# Fitting a minibinder to an HNH domain-containing protein

The binder covered a long helical stretch of its target, an HNH domain-containing protein from Acidobacteriota, along with a nearby loop and the start of another helix. This surface was rich in lysine, arginine and tyrosine, and the 73-residue minibinder met it mainly through its first two helices.

Target sequence: MPYKDAETQKAYLRAYDREYYKKNRERLLEKQKEKNKRYLEKVGAWLNELKKGLSCSRCSESHPATLQFHHRDPNEKEFSVSMFRRGKYSKERILAEIAKCEVICANCHAKEHWGYLYE

Starting binder: DEDLYEELKEFLREVGRRFREHGRVPRDIVEFLEELLESNEFVLAFADEEERRKIEEIISRLEALLRAIRAAQ

In silico complex, binder last:
């Protein structure tokens, strides 16, 4: 006959619950990680769409692929531009940080950098 | 996507049932629930109208469950 004392029953129930938790935790964690990854891709797409309404502040270039954000004042920076696509920041926080930036195209940036280094 | 929300709802229901039955939830499971909450709060920020409601339901269930566990432990 199965043993019925309260301590043996509690031990059985704890082992059963532990197996349920272990199995489901591992499976759900993996699925949640995949969803987080898909949402980071949505952040990137949203940022790309945002760029379509922007243009270089120094020339007529407006193609989103060339446009970069650069902080006007390093003292106002809360997080780096590189974290827009990789950090888990809200849309509102990213927009607030973008507002601190000048938008310039890759060519104008490269020309400025050359001047800084060699002129 | 839709499978995950239904699976999360089922998991949270089962955690709640076992919590009511046994009076406790293991610490690593509490930590997992907190991680799920953080992840879904991030996902909510970029969700469209339809997915937003599903994510808000998951967040609501997580918050209620964590609140109950913390009050008892």
């Amino acid at each position: 006959m199965p043993y019925k004392d309260a301590e043996t029953q509690k031990a059985y129930l704890r082992a059963y619950d532990r197996e349920y938790y272990k199995k489901n935790r591992e499976r759900l964690l993996e699925k949640q990680k995949e969803k987080n990854k898909r949402y980071l891709e949505k952040v990137g797409a949203w940022l790309n769409e945002l760029k379509k309404g922007l243009s270089c502040s120094r020339c007529s270039e407006s193609h989103p692929a060339t446009l970069q954000f650069h902080h006007r004042d390093p003292n106002e920076k809360e997080f780096s531009v590189s974290m827009f696509r990789r950090g888990k920041y809200s849309k509102e926080r990213i927009l607030a940080e973008i507002a601190k930036c000048e938008v310039i195209c890759a060519n104008c940036h490269a020309k400025e950098h050359w001047g800084y280094l060699y002129e | 996507d839709e499978d995950l929300y239904e699976e999360l709802k089922e998991f949270l229901r089962e955690v709640g049932r076992r919590f009511r039955e046994h009076g406790r939830v293991p610490r690593d499971i509490v930590e997992f629930l907190e991680e799920l909450l953080e992840s879904n709060e991030f996902v909510l920020a970029f969700a469209d109208e339809e997915e937003r409601r599903k994510i808000e339901e998951i967040i609501s269930r997580l918050e209620a469950l964590l609140r109950a566990i913390r009050a008892a432990q």

All structures and binding changes here were computed predictions, not measurements. Each variant was made from the best design so far, the incumbent, and compared with it.

## The second helix and its surroundings

Introducing Ile29Lys and Ser39Asn gave looser predicted binding. On the binder's second helix, Lys29 kept isoleucine's contact with target Tyr21, while Asn39 added a hydrogen bond to target Lys88. Binder Arg18, however, stopped resting against target Tyr20 and Tyr21. Lysine may have suited this basic surface poorly, but neither mutation was tested alone.

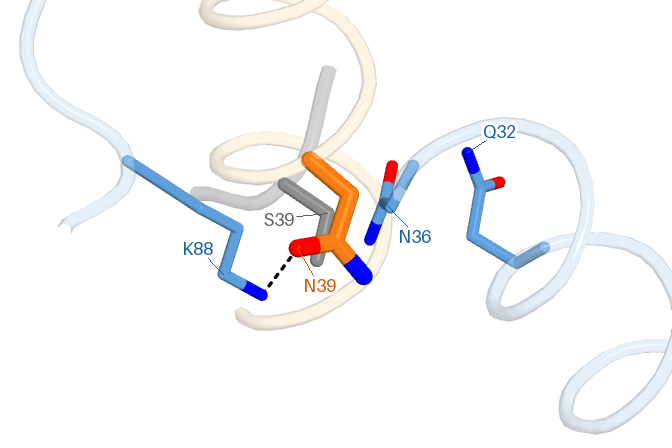
Ser39Asn, with the old side chain gray, the new one orange, and target Gln32, Asn36 and Lys88 blue. The close-ups each come from a single predicted structure, whose polar contacts are dashed; the discussion ignores those that don't recur across predictions.

Glu10Met and Ala47Trp were evaluated next, and the result was modelled as a looser binder than the incumbent. Met10, on the first helix, found no lasting partner. In a loop, Trp47 lay against target Tyr39 and Lys42, where alanine had only grazed the tyrosine. Binder Phe42 lost target Tyr39 and Leu40, suggesting that the bulky ring disturbed existing packing.

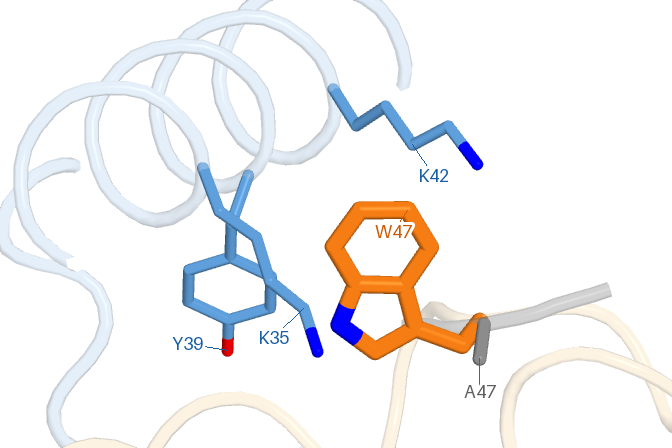
Ala47Trp beside target Lys35, Tyr39 and Lys42.

Val43Ile was binding-neutral in the prediction. The slightly longer second-helix side chain kept target Tyr39 and also reached Lys35, apparently to little benefit.

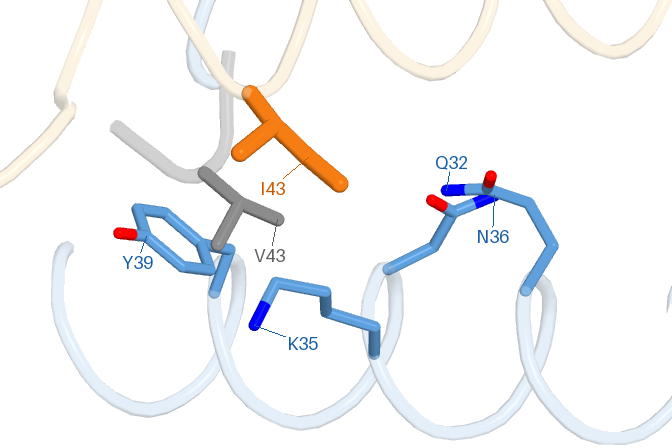
Val43Ile with target Gln32, Lys35, Asn36 and Tyr39.

In models of the complex, the Leu4Tyr variant bound about as favorably as the incumbent. Early in the first helix, tyrosine lay against target Lys31 and Lys35 as leucine had, while binder Leu8 lost target Leu28. Either side chain seemed adequate against the lysines' hydrocarbon stems.

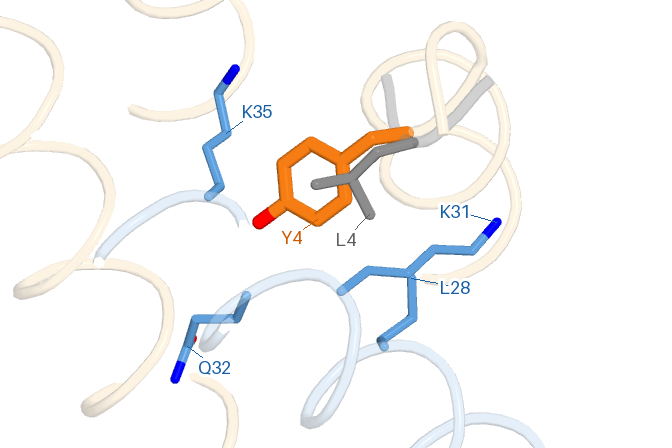
Leu4Tyr among target Leu28, Lys31, Gln32 and Lys35.

Adding Ser39Met was expected to make binding no different. Serine had touched target Gln32 and hydrogen-bonded to Asn36, whereas methionine spread across Leu29, Gln32, Lys33 and Asn36. Binder Phe32 lost target Leu28, possibly offsetting the broader packing. The starting design remained the incumbent.

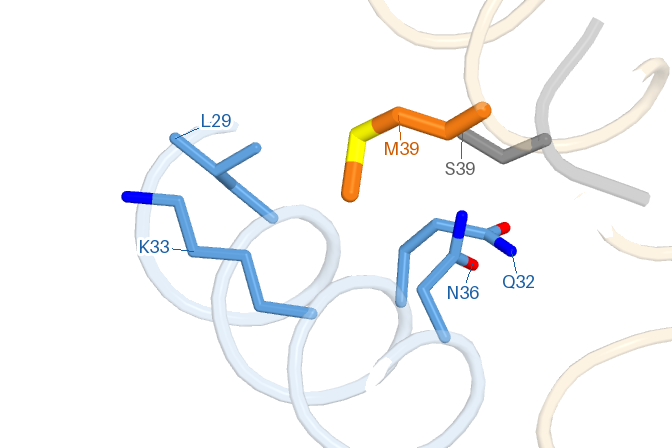
Ser39Met with target Leu29, Gln32, Lys33 and Asn36.

## The ends of the interface and the helices between

What His22Arg and Phe46Trp did was boost predicted binding, and both were carried forward. On the first helix, Arg22 turned histidine's hydrogen bond with target Asp17 into a salt bridge. On the second, tryptophan kept phenylalanine's contacts with target Tyr39, Val43, Trp46 and Lys91, added Ser90 and Ile94, and hydrogen-bonded to the backbone of Tyr89. Its ring NH offered a donor that phenylalanine lacked, though either mutation could have driven the gain.

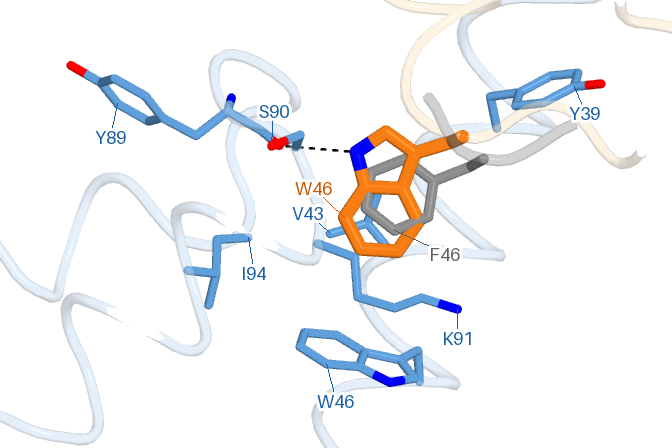
Phe46Trp among target Tyr39, Val43, Trp46, Tyr89, Ser90, Lys91 and Ile94.

Introducing Asp28Glu gave steady predicted binding. The second-helix aspartate had formed a salt bridge with target Arg25, which the longer glutamate only brushed. That bridge probably contributed little.

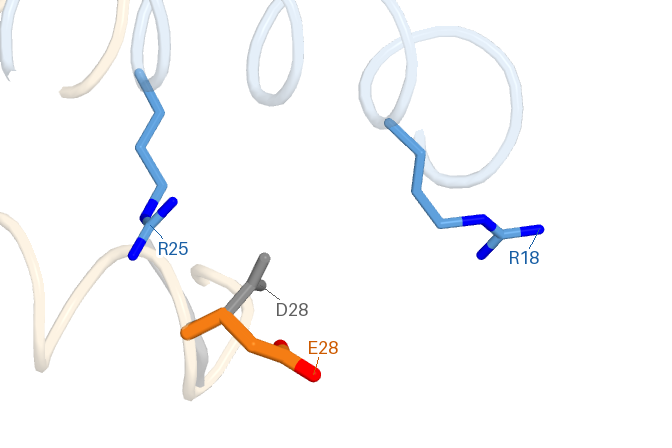
Asp28Glu near target Arg18 and Arg25.

Glu7Arg and Phe42Trp were evaluated together, yielding a binder computed to be about as tight as the incumbent. On the first helix, Arg7 gave up salt bridges to target Arg27 and Lys31 and placed a like charge beside Arg27. On the second, Trp42 kept target Asn36, Tyr39 and Leu40 but exchanged Val43 and Gly87 for Lys88. The contacts did not explain why the charge reversal was tolerated.

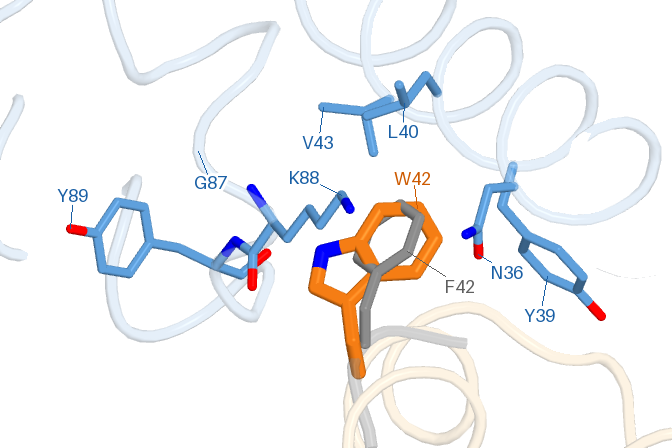
Phe42Trp with nearby target residues, including Asn36, Tyr39, Leu40 and Lys88.

## Beside the target's loop

Ala45Ser was predicted to be neutral for binding. Both small side chains sat against target Ser90 from late in the second helix, and the new hydroxyl found no hydrogen bond across the interface.

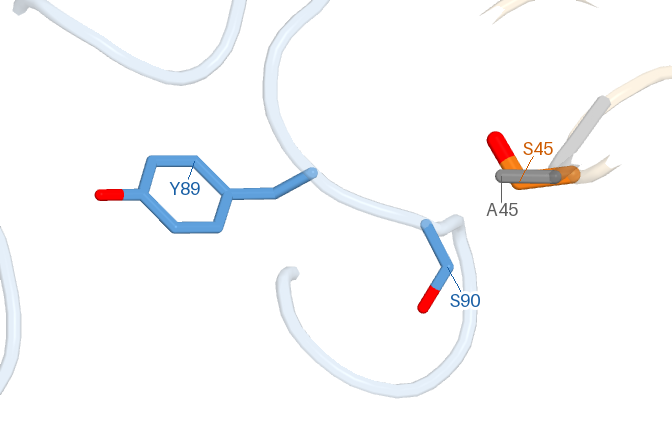
Ala45Ser beside target Tyr89 and Ser90.

In the modelled complex, the Ser39Asp variant bound more favorably than the incumbent, and replaced it. Aspartate preserved serine's contact with target Gln32 and hydrogen bond to Asn36 while adding a salt bridge to Lys88. Charge was the likely advantage, since neither asparagine nor methionine could have formed that pair.

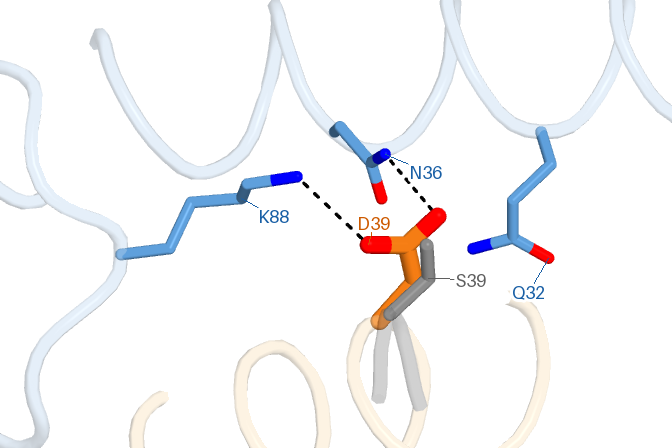
Ser39Asp with target Gln32, Asn36 and Lys88.

## The aromatic patch and the long target helix

Adding Arg18Asn and Trp46Met was predicted to make binding much weaker. Binder Arg18, on the first helix, had paired with target Asp17 and lain against Tyr20 and Tyr21; the shorter asparagine managed only a hydrogen bond to Tyr21. Met46 lost target Trp46 and the hydrogen bonds to Lys42 and Tyr89. Both ends of the interface probably suffered.

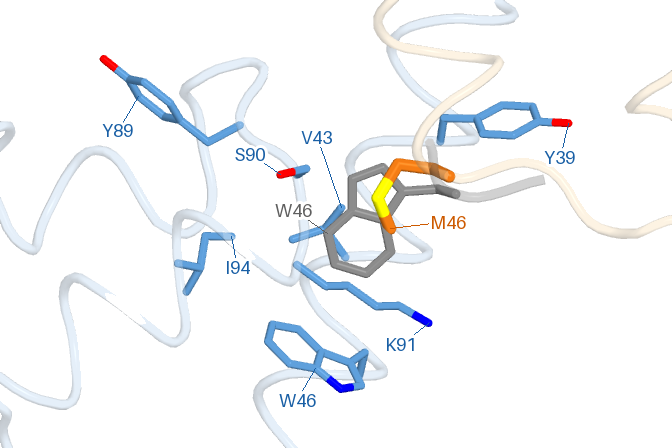
Trp46Met with target residues including Tyr39, Val43, Trp46 and Tyr89.

What Val43Asp and Trp46Phe did was sharply reduce computed binding. Asp43 kept target Tyr39 and gained a salt bridge to Lys35 and hydrogen bonds to Gln32 and Asn36, but binder Asp39 lost its hold on Asn36. Phe46 gave up target Ser90 and tryptophan's hydrogen bonds. The new polar contacts may not have repaid the cost of stripping water from a carboxylate.

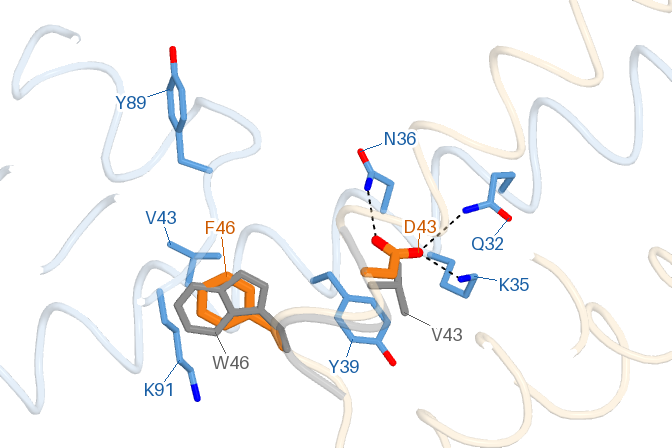
Trp46Phe and Val43Asp with target residues including Lys35, Asn36, Tyr39 and Tyr89.

Introducing Arg24Tyr left modelled binding steady. This binder loop position still touched target Arg14, now without a like charge, but binder Arg22 lost its contacts with that same residue. The effects may have cancelled.

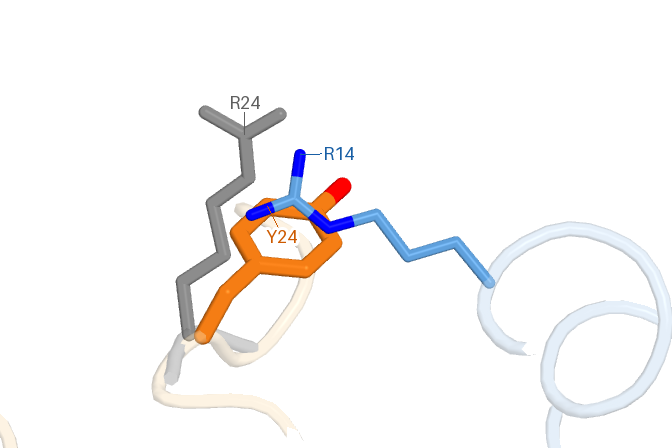
Arg24Tyr beside target Arg14.

The next pair evaluated was Phe32Glu and Trp46Gln, and the predicted result was a far looser binder. From the second helix, Phe32 had covered target Arg25, Leu28 and Leu29; glutamate retained only Arg25. Gln46 lost target Trp46, Ser90 and tryptophan's hydrogen bonds. Polar side chains seemed poor substitutes for rings against these partly hydrophobic patches.

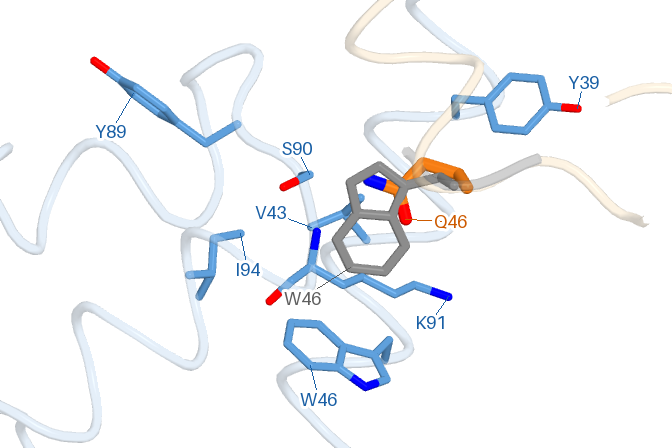
Trp46Gln among target residues including Tyr39, Trp46, Ser90 and Lys91.

Phe32Met with Trp46Phe was a loss for predicted binding. Both replacements stayed hydrophobic and kept their packing partners, perhaps explaining why the drop was milder than with the polar pair. Phe46 nevertheless lacked the hydrogen bonds to target Lys42 and Tyr89, a plausible cause that this double mutation could not isolate.

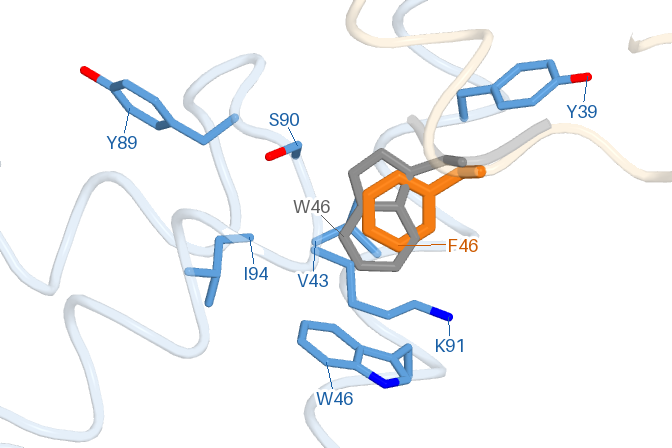
Trp46Phe with target residues including Tyr39, Val43, Trp46 and Tyr89.

Modelled again, now on the updated incumbent, Leu4Tyr bound about as favorably as its parent. This time tyrosine reached beyond target Lys31 and Lys35 to Leu28 and Gln32, hydrogen-bonding to the latter. Binder Leu8 again lost target Leu28, so the ring may merely have redistributed the packing.

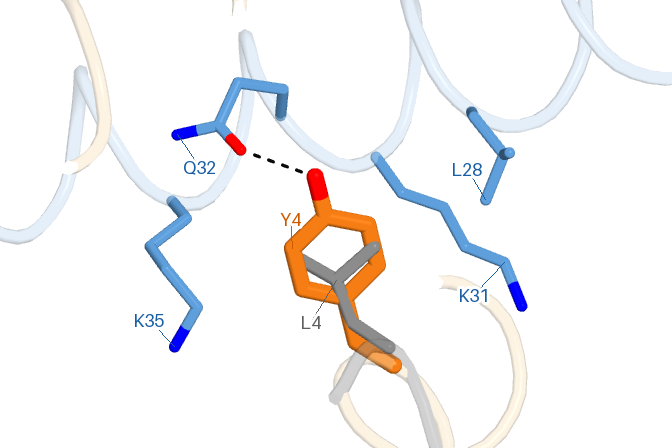
Leu4Tyr with target Leu28, Lys31, Gln32 and Lys35.

## The whole interface

The best design carried His22Arg, Ser39Asp and Phe46Trp. It was predicted to bind far better than the starting binder, with a confidently modelled interface.

Final binder: DEDLYEELKEFLREVGRRFRERGRVPRDIVEFLEELLEDNEFVLAWADEEERRKIEEIISRLEALLRAIRAAQ

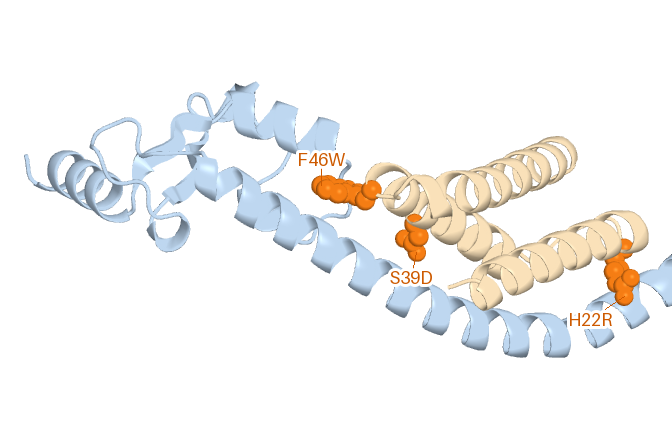
The final complex, with the target pale blue, the binder pale orange, and side chains that differ from the start as orange spheres.

The predictions favored tryptophan at binder position 46, where it could both cover the aromatic patch and bond to the backbone of target Tyr89, although that position was never changed alone. They also favored binder arginines at 18 and 22 around target Asp17, and hydrophobic side chains at 32 and 43: phenylalanine at the first, valine or isoleucine at the second. The clearest single preference was for binder Asp39, within reach of target Asn36 and Lys88.

The changes to avoid, each seen only in paired mutations, were replacing binder Trp46, shortening Arg18, and putting acids at 32 or 43. Extra contact alone, as with binder Tyr4, Met39 or Ile43, brought no predicted gain.